A phenylalanine sits in a loop near the start of our target, an FBD domain-containing protein from Brassica, of which this sequence may be a single domain. Its partner here is a 65-residue minibinder. All structures and binding effects are computational predictions, with no experimental measurements behind them.

Target: MPIFGDVTKLVVGITNITTLHLSADSLETFHFCCESMPVFNNLLNLSIESDKEKGWQVMPILLKSCPSLHTFEIKGLVHRETNKCGDACACIPGKHKEGVEEVCCLLTCQVKVLEISDYIGSSQELKQMRHFLGKLKCLESLEVSVDADNNDNSELLRDNLMTIPRISLKCNIQFI

Starting binder: MTLEEVVRLLEEFVKENGLEVYHASPDDVLTVYIYKNGPRPVFEWRLSGDNVNEITIIFRRRRRR

Each round edits the baseline, the best design so far. The first baseline is the starting binder, which the prediction cannot place reliably on the target.

Q: Round 1 tries L9->Y in the binder's first helix, where no contacts can yet be assigned. What does a larger, aromatic side chain do?

A: Predicted binding is weaker, and the edit is dropped. The placement stays uncertain, so contacts cannot explain why.

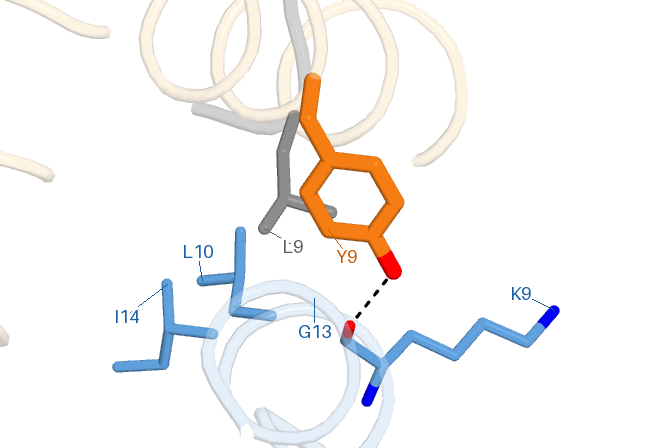
L9->Y with target K9, L10, G13 and I14; close-ups show old side chains in gray, new ones in orange and target residues in blue. Dashes in these pictures mark polar contacts in a single prediction; a bond that most other predictions lack is treated as absent in the text.

Q: Round 2 shrinks the same leucine with L9->A. How does that compare with the baseline?

A: This too is predicted to weaken binding, again without a reliable placement. Leucine stays.

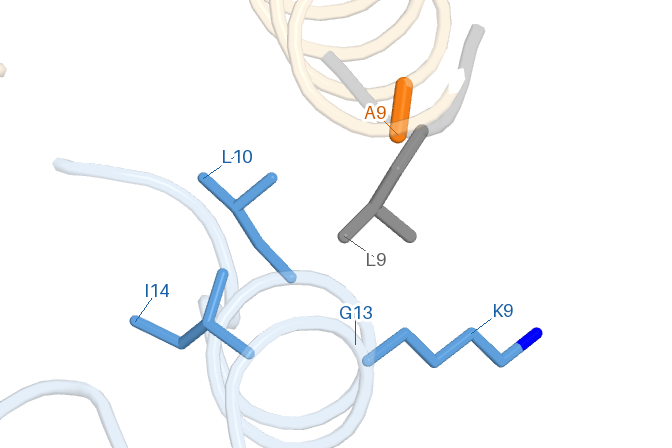
L9->A with target K9, L10, G13 and I14.

Q: Round 3 makes the binder's fourth strand more polar with I57->N. The isoleucine has no established partners yet. What follows?

A: The predicted effect is negative, and I57 stays. The complex remains too uncertain to supply a reason.

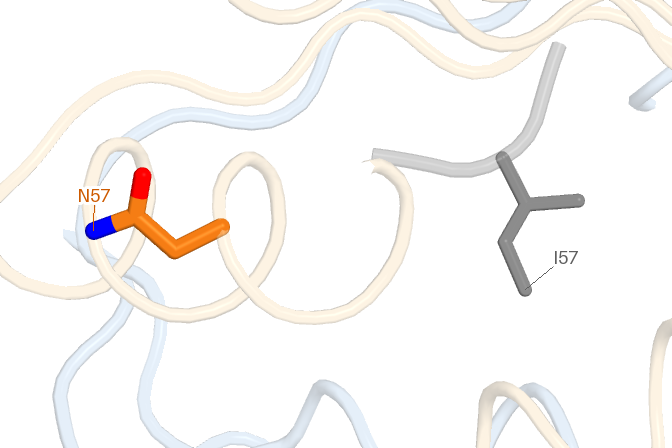
I57->N, with the old binder laid onto the new pose and no target residue close enough to draw.

Q: Round 4 tries F43->M in the binder's third strand, also without known contacts. What comes of trading a ring for a flexible chain?

A: Predicted binding is stronger, and this becomes the baseline. The binder now has a definite placement, with M43 against target F4, that loop phenylalanine, and target L10. Methionine may fit between these hydrophobic groups more easily than a rigid ring.

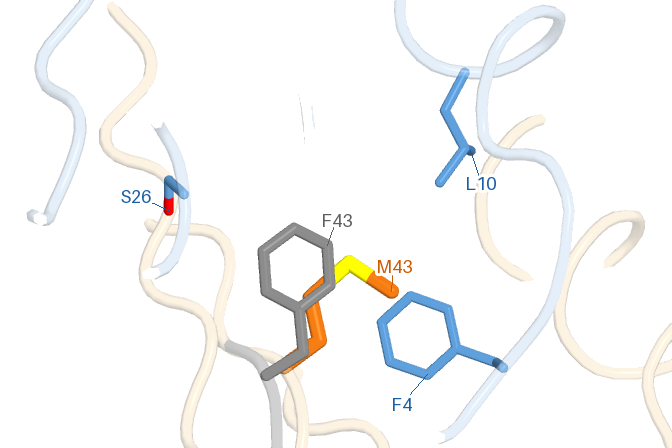
F43->M with target F4, L10 and S26.

Q: Round 5 combines M1->F, F13->L and F59->Q. Binder M1 touches target G13 and I14, while F13, in the first helix, meets target F4, V7 and L10. F59, in the fourth strand, contacts target F4, V7, D25, S26 and T29, and its backbone hydrogen-bonds to S23 and S26. What is the result?

A: Predicted binding is much weaker, the placement becomes unreliable, and none is kept. Removing both rings beside target F4 and V7 may cost hydrophobic contact, but no edit is isolated.

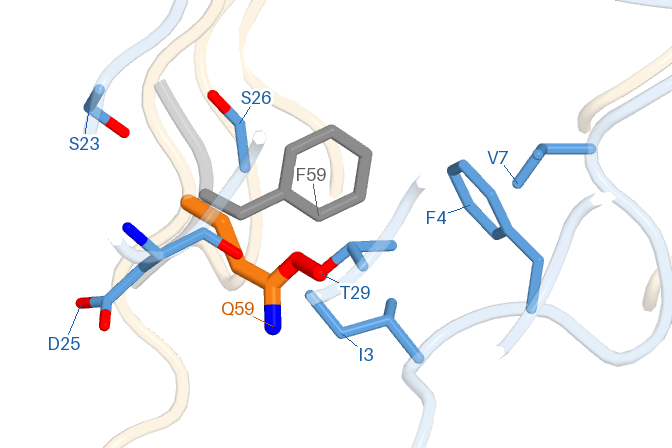
F59->Q with target I3, F4, V7, S23, D25, S26 and T29.

Q: Round 6 tries F13->P, W45->Q and I55->K. Binder F13 meets target F4, V7 and L10, and W45, in the third strand, covers target L10 and I14. I55 touches target I14 and I17 while pairing its backbone with T19 and H21. How does this set fare?

A: The predicted effect is strongly negative, with no dependable placement, so the baseline stands. Proline can disrupt a helix, and glutamine and lysine are poor partners for a greasy patch; any could contribute.

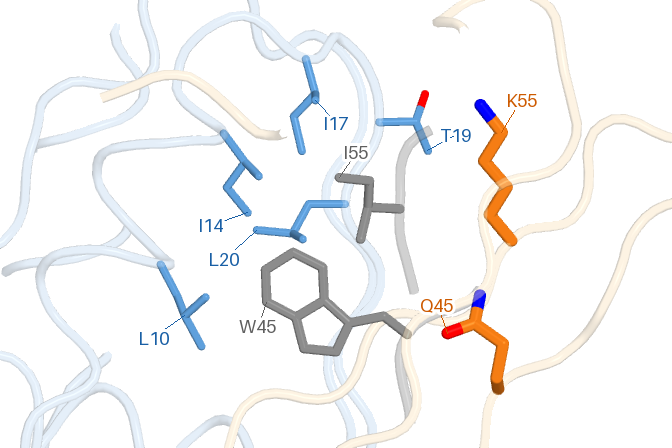
I55->K and W45->Q, laid onto the earlier pose, with target L10, I14, I17, T19 and L20.

Q: Round 7 tries N53->T in a binder loop whose backbone hydrogen-bonds to target T18 and T19. Does the side chain matter?

A: Predicted binding is essentially unchanged, and the edit is not kept. Threonine makes the same bonds, probably because they depend on the binder's main chain.

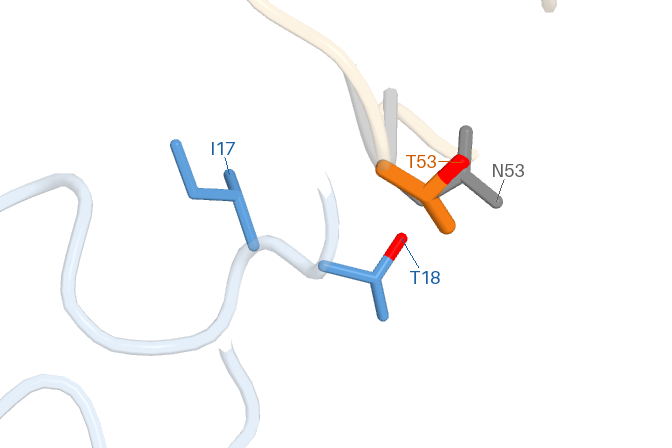
N53->T with target I17 and T18.

Q: Round 8 brings F13->Y, P41->R and F59->V. Both binder phenylalanines touch target F4 and V7, with F13 also reaching L10 and F59 reaching D25, S26 and T29. P41, in the third strand, has no lasting contact. Where does this lead?

A: Predicted binding is much stronger, and all three enter the baseline. R41 lies against target I3 and F4 and hydrogen-bonds to the backbone of I3. V59 touches target I3, F4, D25 and S26, keeping the backbone bonds to S23 and S26, while Y13 retains V7 and L10.

Nearby, binder K36 trades its bond to target I3 for contact with F4, R61 reaches I3, and V42 leaves both. A better grip on this target loop, along with valine's liking for strands, may explain the gain, though the credit cannot be divided.

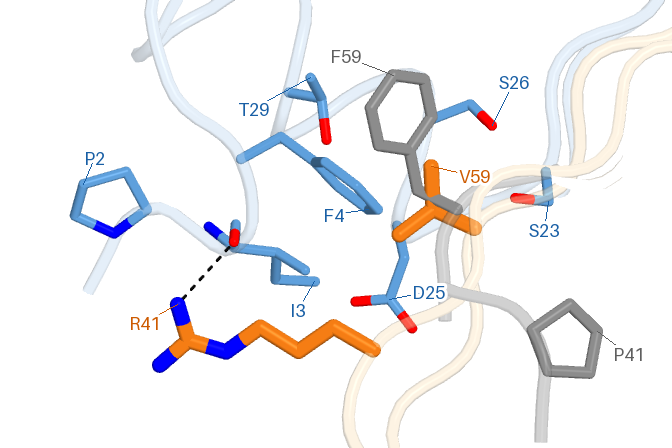
F59->V and P41->R with target I3, F4, S23, D25 and S26.

Q: Round 9 tries R41->E, E54->Y and V59->P. Binder R41 and V59 hold target I3 and F4, with V59 also bonding to S23 and S26. E54, in the fourth strand, touches target T19 and hydrogen-bonds to H21. What happens?

A: The set is predicted to weaken binding greatly and is discarded. The binder shifts: E41 keeps only target I3, Y54 grazes H21, and P59 keeps only D25. All three lose their hydrogen bonds, although binder K36 gains one to target I3. Proline's missing backbone NH is one plausible cause.

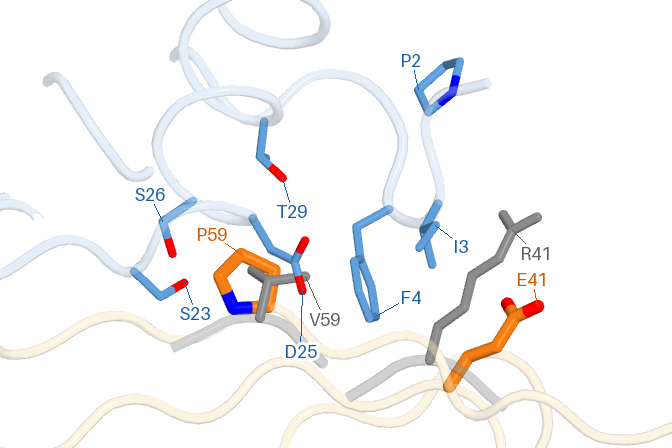
V59->P and R41->E with target I3, F4, S23, D25 and S26.

Q: Round 10 combines W45->Y, E54->L and R61->L. Binder W45 covers target L10 and I14, and E54 bonds to target H21. R61, in the fourth strand, touches target I3 and forms a salt bridge with E28, but sits near the like-charged K54. What is the net effect?

A: Predicted binding is far weaker, and the baseline stays. No reliable complex emerges. The smaller ring or the lost polar partners could be responsible.

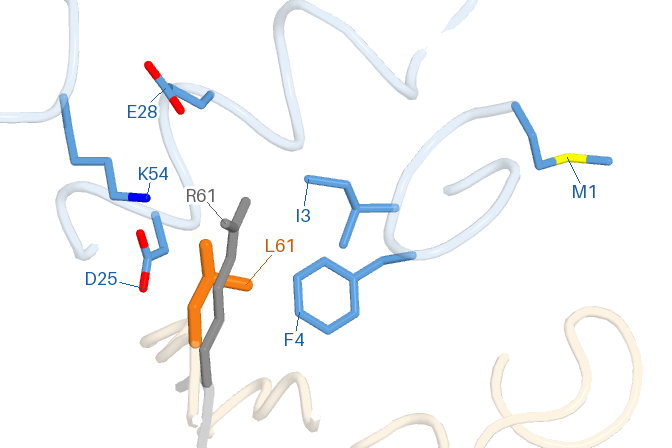
R61->L with target I3, F4, D25, E28 and K54.

Q: Round 11 tries R41->M, I57->H and V59->N. Binder R41 and V59 flank target I3 and F4. I57 nestles against target L20, L22, S26 and F30, its backbone bonding to H21, S23 and S26. How does the binder respond?

A: The predicted effect is sharply negative, the placement is lost, and the edits are dropped. Polar groups at binder positions 57 and 59 may suit these largely hydrophobic surroundings poorly, though the loss of R41 could also matter.

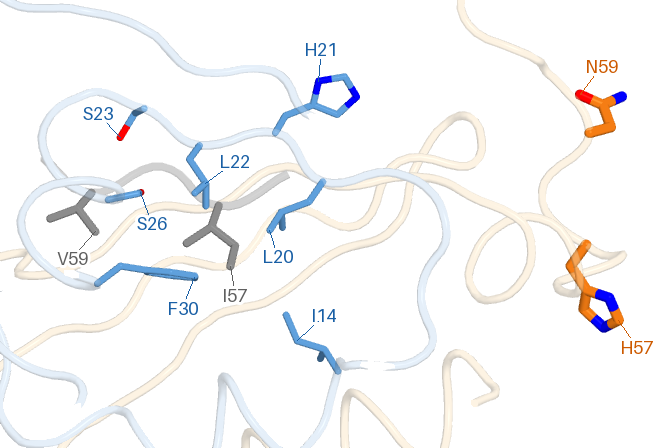
I57->H and V59->N, laid onto the earlier pose, with target L20, H21, L22, S23, S26 and F30.

Q: Round 12 tries Y13->M, I34->M and K36->R. Binder Y13 meets target V7 and L10. I34, in the second strand, brushes target F4, which the loop residue K36 also touches. What do these edits bring?

A: Predicted binding is much weaker, so none is carried forward. M13 keeps only target L10, M34 has no persistent partner, and binder V59 loses I3. R36 bonds to the target's I3 backbone, and binder N17 and L19 reach F4. These gains apparently fail to compensate, perhaps because V7 has lost its neighboring ring.

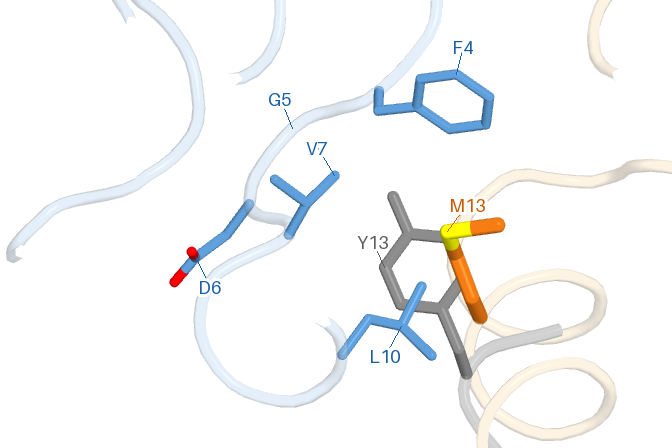
Y13->M with target F4, G5, D6, V7 and L10.

Q: Round 13 tries R61->M alone, replacing the binder arginine that touches target I3 and sits between E28 and K54. What is its charge worth?

A: Predicted binding stays about level, and R61 remains. M61 only skims target K54. Losing an attraction and a repulsion together may roughly cancel out.

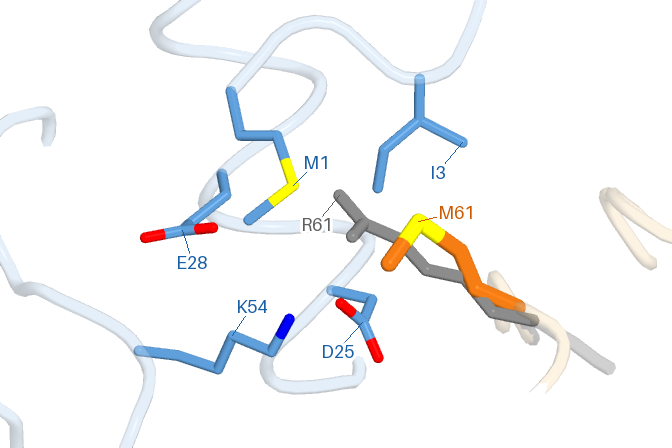
R61->M with target I3, D25, E28 and K54.

Q: Round 14 tries I57->K alone, where the binder's isoleucine meets target L20, L22, S26 and F30. What does lysine do here?

A: It is predicted to weaken binding severely and is rejected. The binder no longer settles in a definite position. Burying a charge among hydrophobic residues is the likely cost, consistent with the setbacks involving asparagine and histidine here.

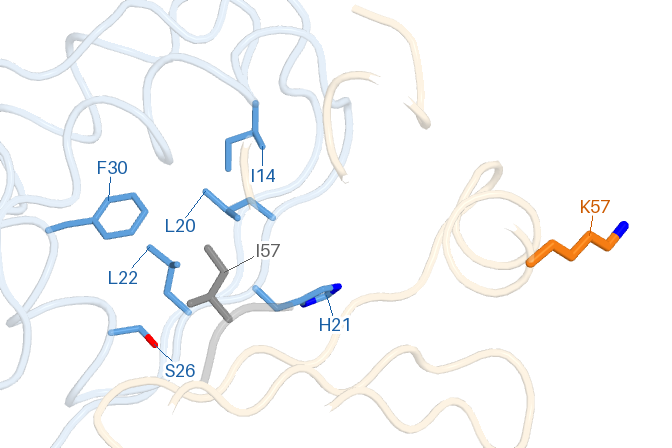
I57->K, laid onto the earlier pose, with target L20, L22, S26 and F30.

Q: Round 15 combines L9->A, E16->L and R65->H. In the binder's first helix, L9 touches target L10 and G13, and E16 forms a salt bridge with target K9. The terminal R65 has no regular partner. How does this turn out?

A: Predicted binding is far weaker, and the baseline holds. A9 hardly reaches target L10, and L16 and H65 make no lasting contact. Binder R41 and V59 also stop resting against target I3, and K36 leaves F4. The helix may have lost its footing, as L9->A alone was also unfavorable in round 2.

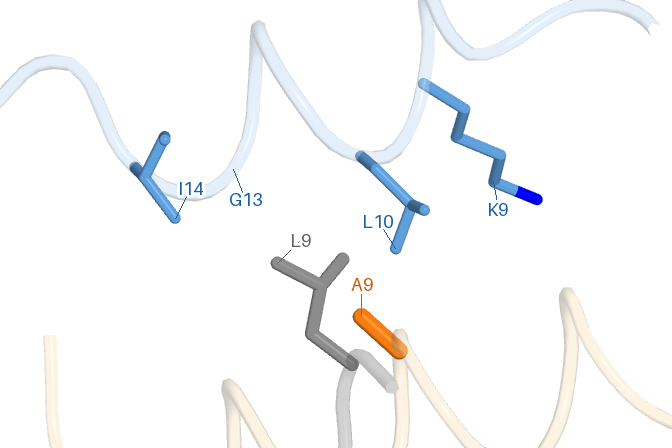
L9->A with target K9, L10, G13 and I14.

Q: Round 16 tries Y13->H, P39->S and N53->T. Binder Y13 touches target V7 and L10, the loop residue P39 has no stable contact, and N53 bonds through its backbone to target T18 and T19. What is the outcome?

A: The predicted effect is positive, and all three are kept. H13 retains target V7 and L10 and adds a hydrogen bond to the backbone of F4. S39 brushes target I3, and T53 preserves the backbone bonds. Binder L19 gains target F4, K36 moves from F4 to I3, M1 loses I14, and E16 loses its salt bridge. The histidine bond is a plausible contributor, since N53->T was neutral earlier, but it is not isolated.

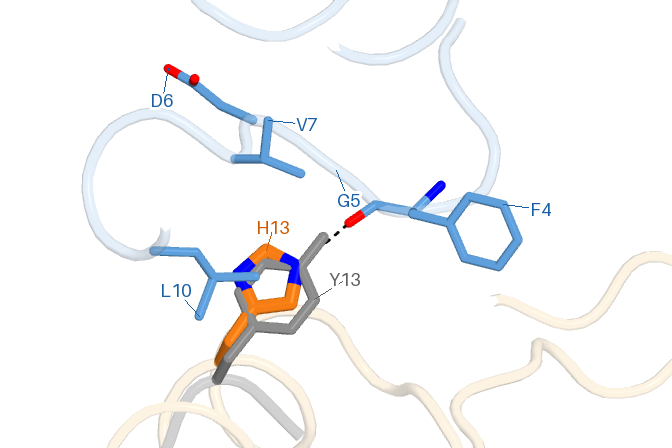
Y13->H with target F4, G5, D6, V7 and L10.

That design is the best overall, with a confidently modelled interface and far stronger predicted binding than the start. It carries F13->H, P39->S, P41->R, F43->M, N53->T and F59->V.

Final binder: MTLEEVVRLLEEHVKENGLEVYHASPDDVLTVYIYKNGSRRVMEWRLSGDNVTEITIIVRRRRRR

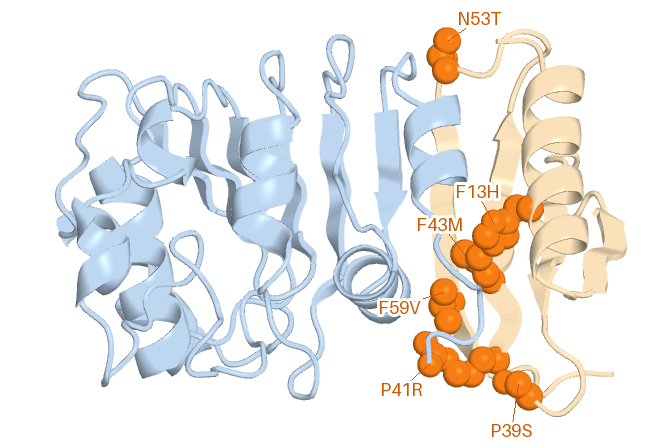
The whole final complex, with the target pale blue, the binder pale orange and side chains that differ from the start as orange spheres.

The predictions favor a binder that pairs a strand with the target's edge from T18 to S23 and covers the hydrophobic surface alongside it. Binder positions 53, 55, 57 and 59 supply the backbone bonds. I57 against target L20, L22 and F30 is the clearest side-chain preference, with I55 and W45 covering the area around I14, and E54 bonding to H21.

Around target I3, F4, V7 and L10, the predictions favor flexible methionine at binder position 43 and leucine at 9. With less certainty, because they arrived in groups, they favor arginine at 41, valine at 59 and a ring at 13, preferably one that can hydrogen-bond. Positions 53 and 61 appear more tolerant. The changes to avoid are polar or charged side chains at 57, alanine or tyrosine at 9 and, on evidence from combined edits, polar replacements at 45, 55 and 59 or proline within the first helix or the pairing strand.